Q: The target is ubiquitin-related modifier 1 homolog: MSIENSEISVTIEFGGGAELLFNKKKRHEVNLPGVNEWTIQKLLFWITDNLLKERQELFIQGDTVRPGILVLINDIDWELLGESDYKIKSGDTILFISTLHGG

The starting nanobody, numbered sequentially along its chain, is: QVQLQESGGGLVQAGGSLRLSCTTSGFIGLFLLLSWFRQAPGEEREFVGRILTRLDLPRYADSVKGRFTISRDNAKNTFYLQMNSLKTEDTAVYYCAAKDKAYLRYYWGQGTQVTVSS

Predicted structure:
Amino acid sequence: MSIENSEISVTIEFGGGAELLFNKKKRHEVNLPGVNEWTIQKLLFWITDNLLKERQELFIQGDTVRPGILVLINDIDWELLGESDYKIKSGDTILFISTLHGG
Amino acid sequence: QVQLQESGGGLVQAGGSLRLSCTTSGFIGLFLLLSWFRQAPGEEREFVGRILTRLDLPRYADSVKGRFTISRDNAKNTFYLQMNSLKTEDTAVYYCAAKDKAYLRYYWGQGTQVTVSS
Repeated sequence: MSIENSEISVTIEFGGGAELLFNKKKRHEVNLPGVNEWTIQKLLFWITDNLLKERQELFIQGDTVRPGILVLINDIDWELLGESDYKIKSGDTILFISTLHGG
Repeated sequence: QVQLQESGGGLVQAGGSLRLSCTTSGFIGLFLLLSWFRQAPGEEREFVGRILTRLDLPRYADSVKGRFTISRDNAKNTFYLQMNSLKTEDTAVYYCAAKDKAYLRYYWGQGTQVTVSS
């Protein structure tokens, strides 16, 4: 049985050293099933299950990103867009930047 | 307590140029993200551009790409928005914003009016 809803295409990028948690791959173009609404929070768990190559606590703390990770959604700080509750749209680019690697 | 203050706004003819300044009360090197936003009357705040200070990677909204440039002067604790080829639709109050390393919170300026006449 195939999913009839459109997939959500998302670009996930890592920088500032965060890419080291993902085997140094900075850019990931992924398709998410369009059956359910995708929030950043759901995406974080999807990332840990499907992309993360290191211990989970190096990327996530509780239900959000580890302290010191900056999250930009289409170049806008997620703090201004609802953080974990932001509803992802097809074509979004989400950038995770580690800020704790030496200044 | 960090404070941001915009300056350089004013009236300019379409096709002209204007440079906005945003001066921080603290050391500008303590910020991760420096951004400009604008808001026209009755509209939502609109993203204009941002720069990631560590990586020096500028990004701009499509509506201003190629016309606007963000730069900074660390010695003056100031960053800038150079606006060229201005259009009447660029008329807005322009706000600077910065996100610090320590608390990962935004700090906002008070805004400066830019009016582009035809």

All structures and binding effects here are predicted by computation rather than measured in a laboratory.

Does binding survive the nanobody substitution L33D intact?

A: No, it is predicted to weaken sharply. L33, in the binder's CDR1 loop, rests against target D77, whereas the mutant has no reliable bound structure. An aspartate here would put one negative charge beside another, so repulsion is a plausible cause, as is the loss of leucine's nonpolar surface. The starting design remains the reference, the best design so far.

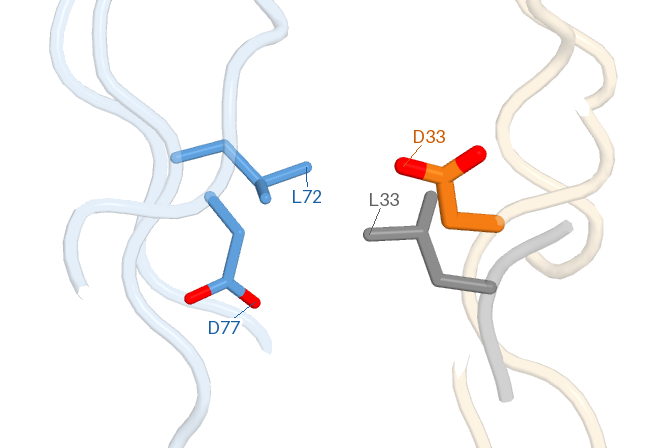
The L33D substitution is shown near target L72 and D77, with the old side chain gray, the new one orange and target residues blue. Throughout, dashed lines are the polar contacts of just the one model drawn; the discussion ignores those that don't recur across predictions.

Q: Does the R105K mutant bind the target more tightly than the reference does?

A: No, about as tightly, according to the prediction. Neither arginine nor lysine at this CDR3 position keeps a steady contact with the target, and the exchange preserves the positive charge. The reference keeps R105.

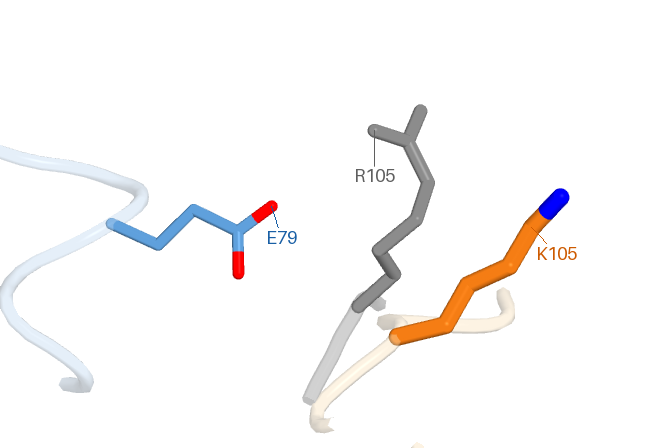
R105K is shown with target E79.

Q: Is binding worse or better with K99I?

A: Much worse, as modelled, so K99 stays. This CDR3 lysine lies against target L70 and D77 and forms salt bridges, close pairings of opposite charges, with target D77 and E79. The mutant cannot be placed on the target with confidence. Isoleucine offers hydrocarbon but no charged tip, which probably leaves those two acidic residues without a partner.

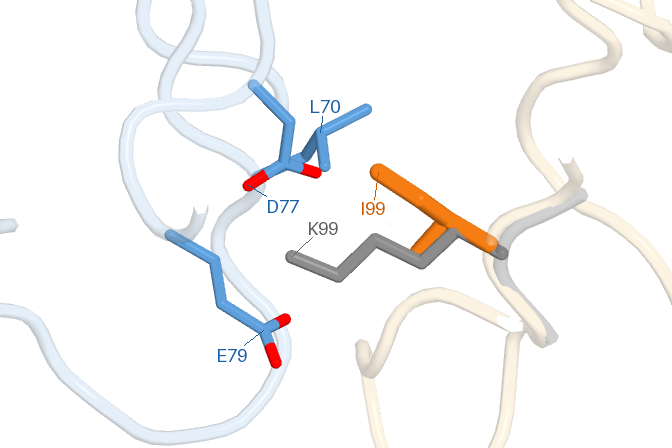
K99I is laid onto the reference pose beside target L70, D77 and E79.

Q: Does R105S bring about stronger binding than that of the reference?

A: No, computed binding roughly matches the reference, which is retained. Serine, like the arginine it replaces, has no lasting contact with the target. Since both length and charge can go with little effect, this CDR3 side chain seems to contribute little to the interface.

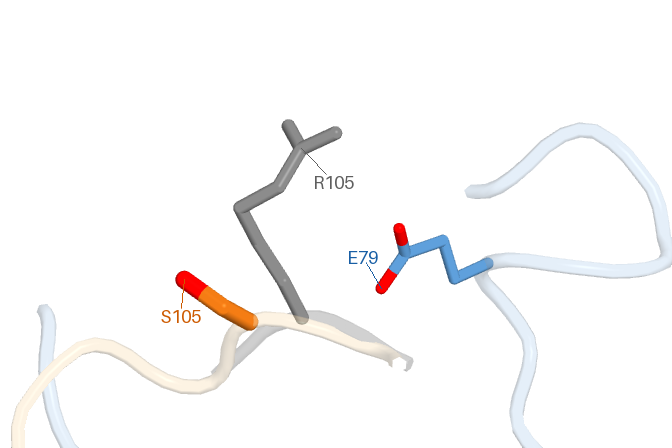
R105S appears alongside target E79.

Q: I'm curious whether R50Q and K101R together leave the target more firmly bound.

A: No, far less firmly in the prediction, and neither is kept. In the reference, R50 of CDR2 presses against target D75 and makes a salt bridge with it, while K101 of CDR3 only grazes target G103. No dependable binding arrangement emerges for the mutant. Neutral glutamine cannot supply the salt bridge, making R50Q the likelier culprit, but this pair does not separate the two effects.

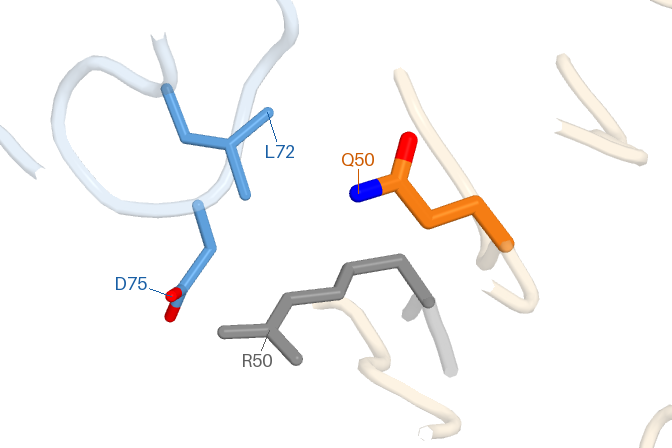
R50Q is shown with target L72 and D75.

Q: Would L33K disrupt binding to the target?

A: Yes, predicted binding is severely disrupted, and L33 stays. A lysine might seem a good match for target D77, which the leucine touches, yet the mutant finds no convincing position on the target. With both aspartate and lysine faring badly, this CDR1 site appears to need nonpolar packing despite its acidic neighbor.

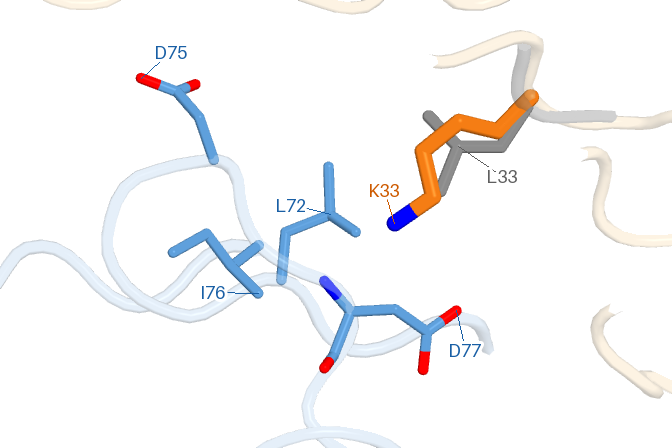
L33K is overlaid on the reference pose with target L72, D75, I76 and D77.

Q: Does binding survive R50S intact?

A: No, it is expected to weaken greatly, so the reference is unchanged. Serine is short and neutral, ill suited to reproduce the arginine's packing and salt bridge with target D75, and the mutant's bound structure is uncertain. Here the CDR2 substitution comes alone, so losing R50 is enough to cause a large predicted drop.

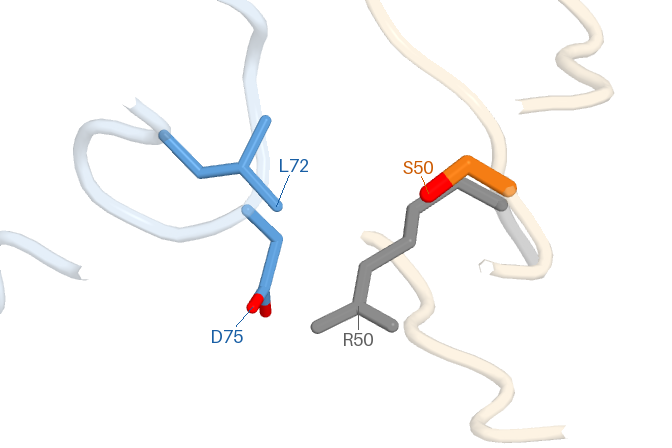
R50S is seen next to target L72 and D75.

Q: Does the mutant carrying L33F and K101N bind more tightly than the reference?

A: No, it is modelled to bind much less tightly, and both substitutions are dropped. The reference has L33 against target D77 and K101 just brushing target G103, while the mutant gives no trustworthy complex to compare. Phenylalanine is nonpolar, but its ring may be too bulky for the leucine's place. A contribution from K101N cannot be excluded.

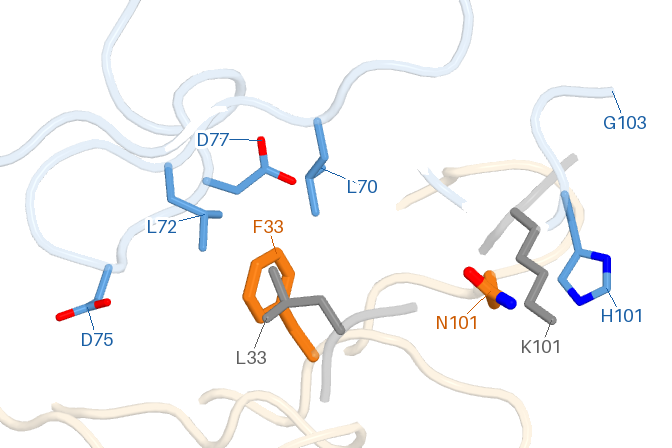
L33F and K101N are shown with target L70, L72, D75, D77, H101 and G103.

Q: Is binding worse or better with L33H plus K99Y?

A: Far worse, by prediction, so neither carries forward. Rings replace two binder residues that both touch target D77, and tyrosine lacks the charge behind K99's salt bridges to target D77 and E79. The mutant's placement is unresolved. Both positions are sensitive to other single substitutions, so either change, or both, could be responsible.

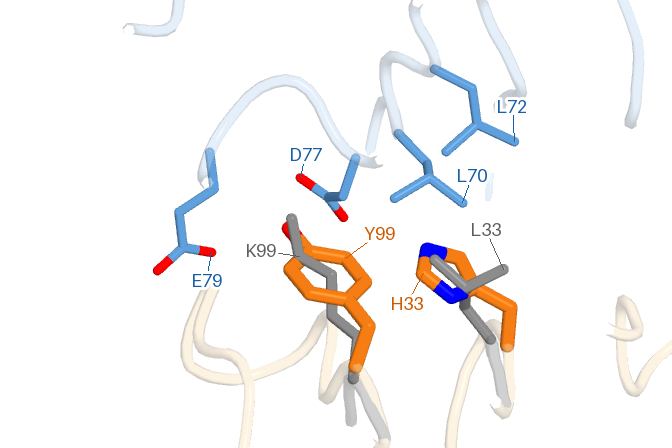
K99Y and L33H are laid onto the reference pose near target L70, L72, D77 and E79.

Q: Does Y106S bring about stronger binding than that of the reference?

A: Yes, much stronger binding is predicted. The CDR3 tyrosine lies against target D77 and L80, whereas serine instead forms a hydrogen bond to target E79. Elsewhere, binder L32 and L104 both gain contact with target L70. Removing the large ring may let the loops settle onto that nonpolar surface, while the small hydroxyl suits the nearby carboxylate. This mutant becomes the reference.

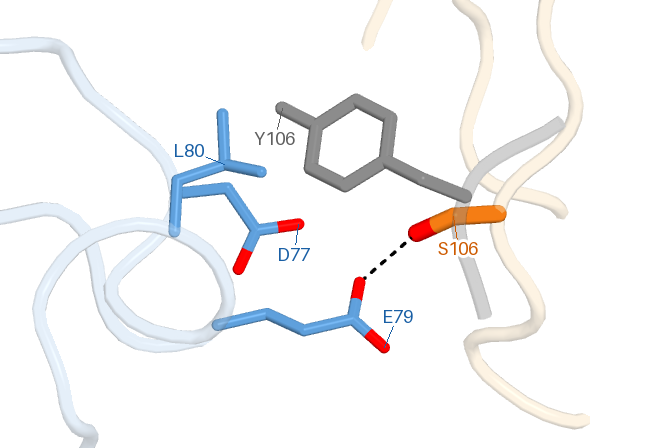
Y106S is shown with target D77, E79 and L80.

Q: I wonder whether A102E leaves the target more firmly bound than this reference does.

A: No, about as firmly, as computed. A102 in CDR3 touches target H101, and the glutamate has no consistent partner. That contact appears dispensable, but replacing alanine brings no clear gain, so A102 stays.

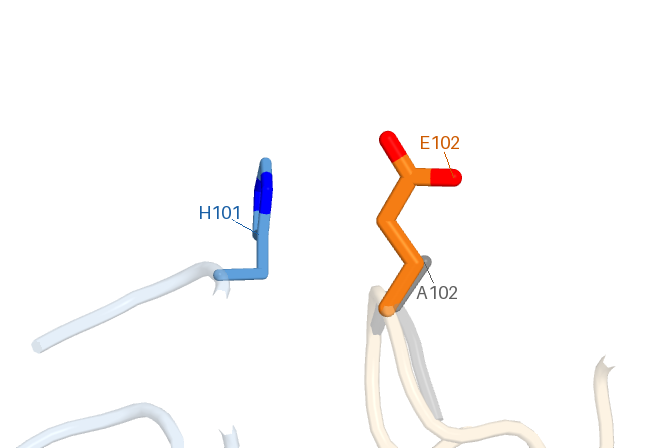
A102E appears with target H101.

Q: Would L55Y disrupt binding?

A: No, predicted binding looks undisturbed. L55 in CDR2 only skims target I97, while tyrosine makes a hydrogen bond to the backbone of target G16. The new bond may do little more than replace bonds to water, which would explain the lack of benefit. The substitution is not adopted.

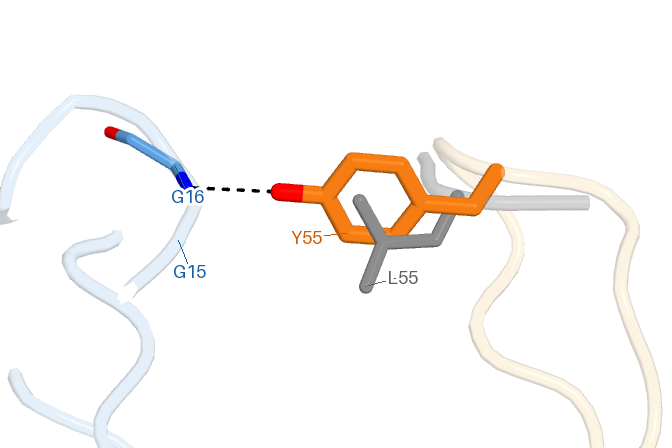
L55Y is shown beside target G15 and G16.

Q: Does binding survive R54I intact?

A: Yes, and it is predicted to improve. In the current reference, R54 of CDR2 touches target G16 and hydrogen-bonds to the backbone of target S98. Isoleucine trades these for packing against target I97, and binder K101 gains contact with target T99. A compact nonpolar side chain meeting another seems to be worth more here than the flexible arginine's hydrogen bond. R54I joins Y106S in the reference.

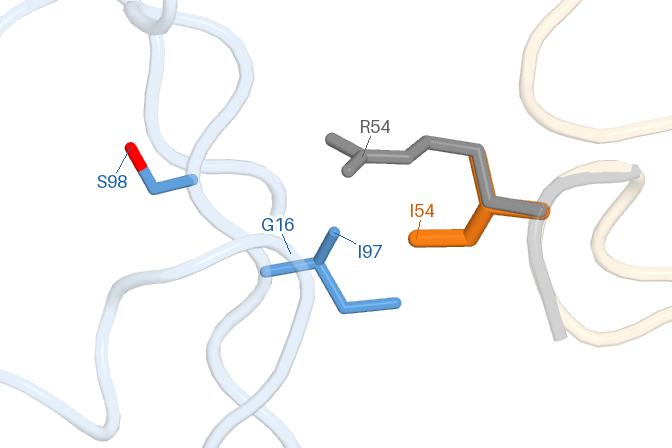
R54I is shown with target G16, I97 and S98.

Q: Does the S106K mutant bind more tightly than the reference does?

A: No, less tightly in the prediction, so S106 is kept. Lysine gains a salt bridge with target D77 and leans on target L80, but gives up serine's hydrogen bond to target E79. Tyrosine reaches the same two residues as lysine and also trails serine. This CDR3 position therefore seems to prefer a small polar group, even over a complementary charge.

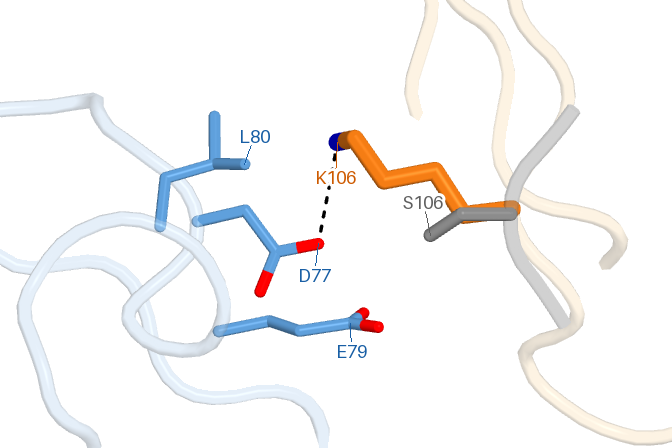
S106K is seen with target D77, E79 and L80.

Q: Is binding worse or better with L52A?

A: Worse, as modelled, and L52 stays. This CDR2 leucine covers target L72 and I97, while alanine holds no steady contact. Binder L55 picks up contact with target I97, but binder L32 loses it. A methyl group is probably too short to cover this hydrophobic patch on the target's strands, and the rearrangement apparently does not compensate.

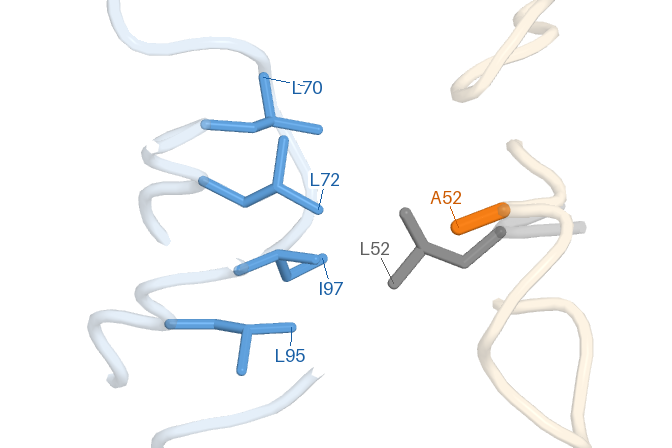
L52A is shown with target L70, L72, L95 and I97.

Q: Does R59W bring about stronger binding?

A: No, predicted binding falls steeply, and the reference stands. R59 in CDR2 sits against target D75 and gives it a second salt bridge alongside that of binder R50. With tryptophan there is no well-defined complex. The lost charge, the bulky ring or both could account for this.

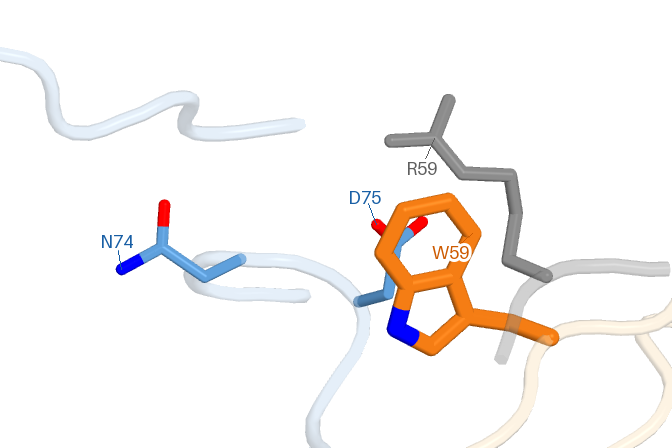
R59W appears next to target N74 and D75.

Q: I'm curious whether L104T leaves the target more firmly bound than the reference does.

A: No, it is expected to be held far less firmly, so L104 is retained. This CDR3 leucine nestles against target G68, I69 and L70. Threonine keeps none of those contacts, and binder K101 also loses its packing against target T99. The shorter, more polar side chain probably fails to anchor this stretch of the loop.

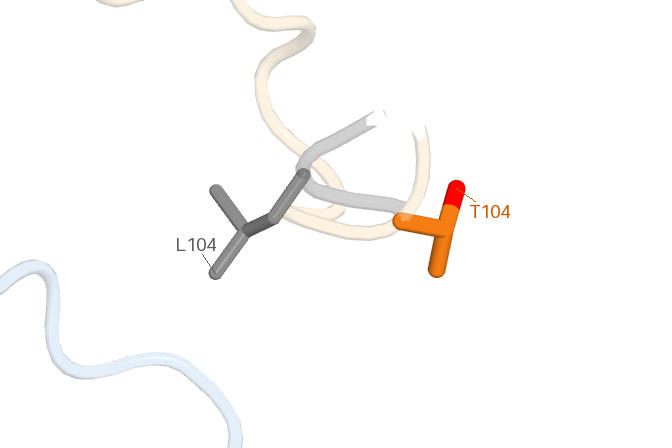
L104T is shown with the reference binder laid onto the mutant's pose.

Q: Would R50Y disrupt binding to the target?

A: Yes, heavily, in the computed result, and R50 stays. Tyrosine still touches target D75, hydrogen-bonds to it and also reaches target L72, but the salt bridge is gone. Binder L32 also loses contact with target I97, and binder L52 with target L72. Taken with the serine and glutamine mutants, this suggests that a neutral polar group cannot replace arginine's combination of charge and shape.

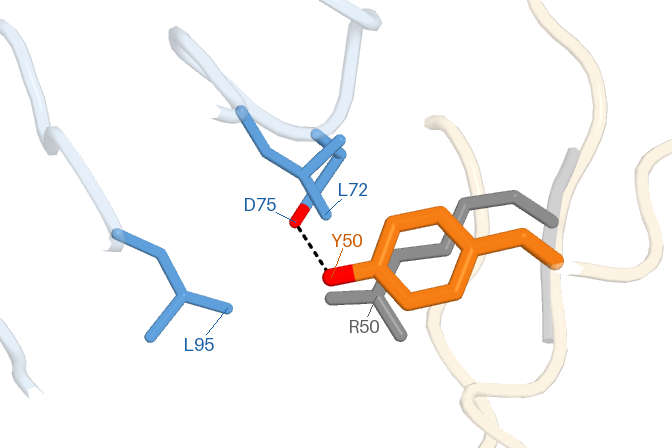
R50Y is shown with target L72, D75 and L95.

Q: Does binding survive the combination of L32I and L55D intact?

A: Yes, and the prediction improves. In CDR1, L32 contacts target L70 and I97, whereas isoleucine contacts target L70 and T99. In CDR2, neither leucine nor aspartate at position 55 steadily engages the target. The branched isoleucine may fit better, but the contacts alone do not explain the gain, and neither substitution can be credited separately. Both enter the reference.

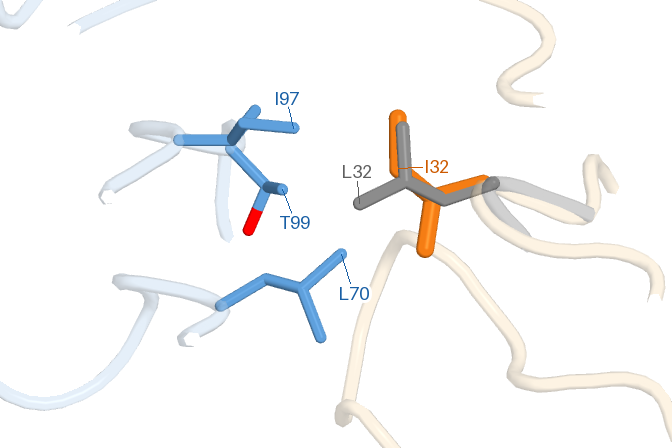
L32I is shown with target L70, I97 and T99.

Q: Which design comes out best overall?

A: The one carrying L32I, R54I, L55D and Y106S. It is predicted to bind far better than the starting nanobody, with a confidently modelled interface. Its sequence is: QVQLQESGGGLVQAGGSLRLSCTTSGFIGLFILLSWFRQAPGEEREFVGRILTIDDLPRYADSVKGRFTISRDNAKNTFYLQMNSLKTEDTAVYYCAAKDKAYLRSYWGQGTQVTVSS

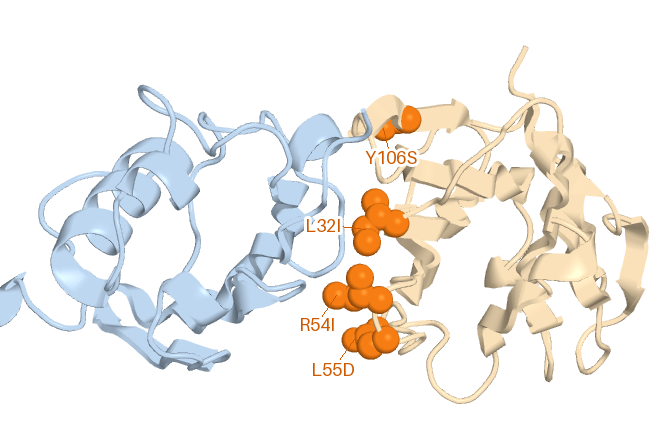
The whole final complex is shown with the target pale blue, the binder pale orange and the side chains that differ from the start as orange spheres.

Q: What does this target want from a binder?

A: The predictions favor well-placed positive charges facing its acidic residues. In the final model, binder R50 forms a salt bridge with target D75, and binder K99 with target D77 and E79. Arginine is also preferred to tryptophan at binder position 59, although in that model it rests against target D75 without a salt bridge.

Alongside those charges, they favor aliphatic side chains over the target's nonpolar strands. Binder I32 and L104 meet target L70, binder L33 and L52 meet target L72, and binder L52 and I54 meet target I97. At binder position 106, a small serine that hydrogen-bonds to target E79 does best. The binder's framework aromatics also take part, F37 and W108 on target L80 and F47 on target D75 and I76, though no mutant tests them.

Binder positions 55, 102 and 105 tolerate the substitutions tried. The predictions argue against neutral replacements at 50, 59 or 99, either charge at 33, shorter side chains at 52 or 104, and long or bulky ones at 106.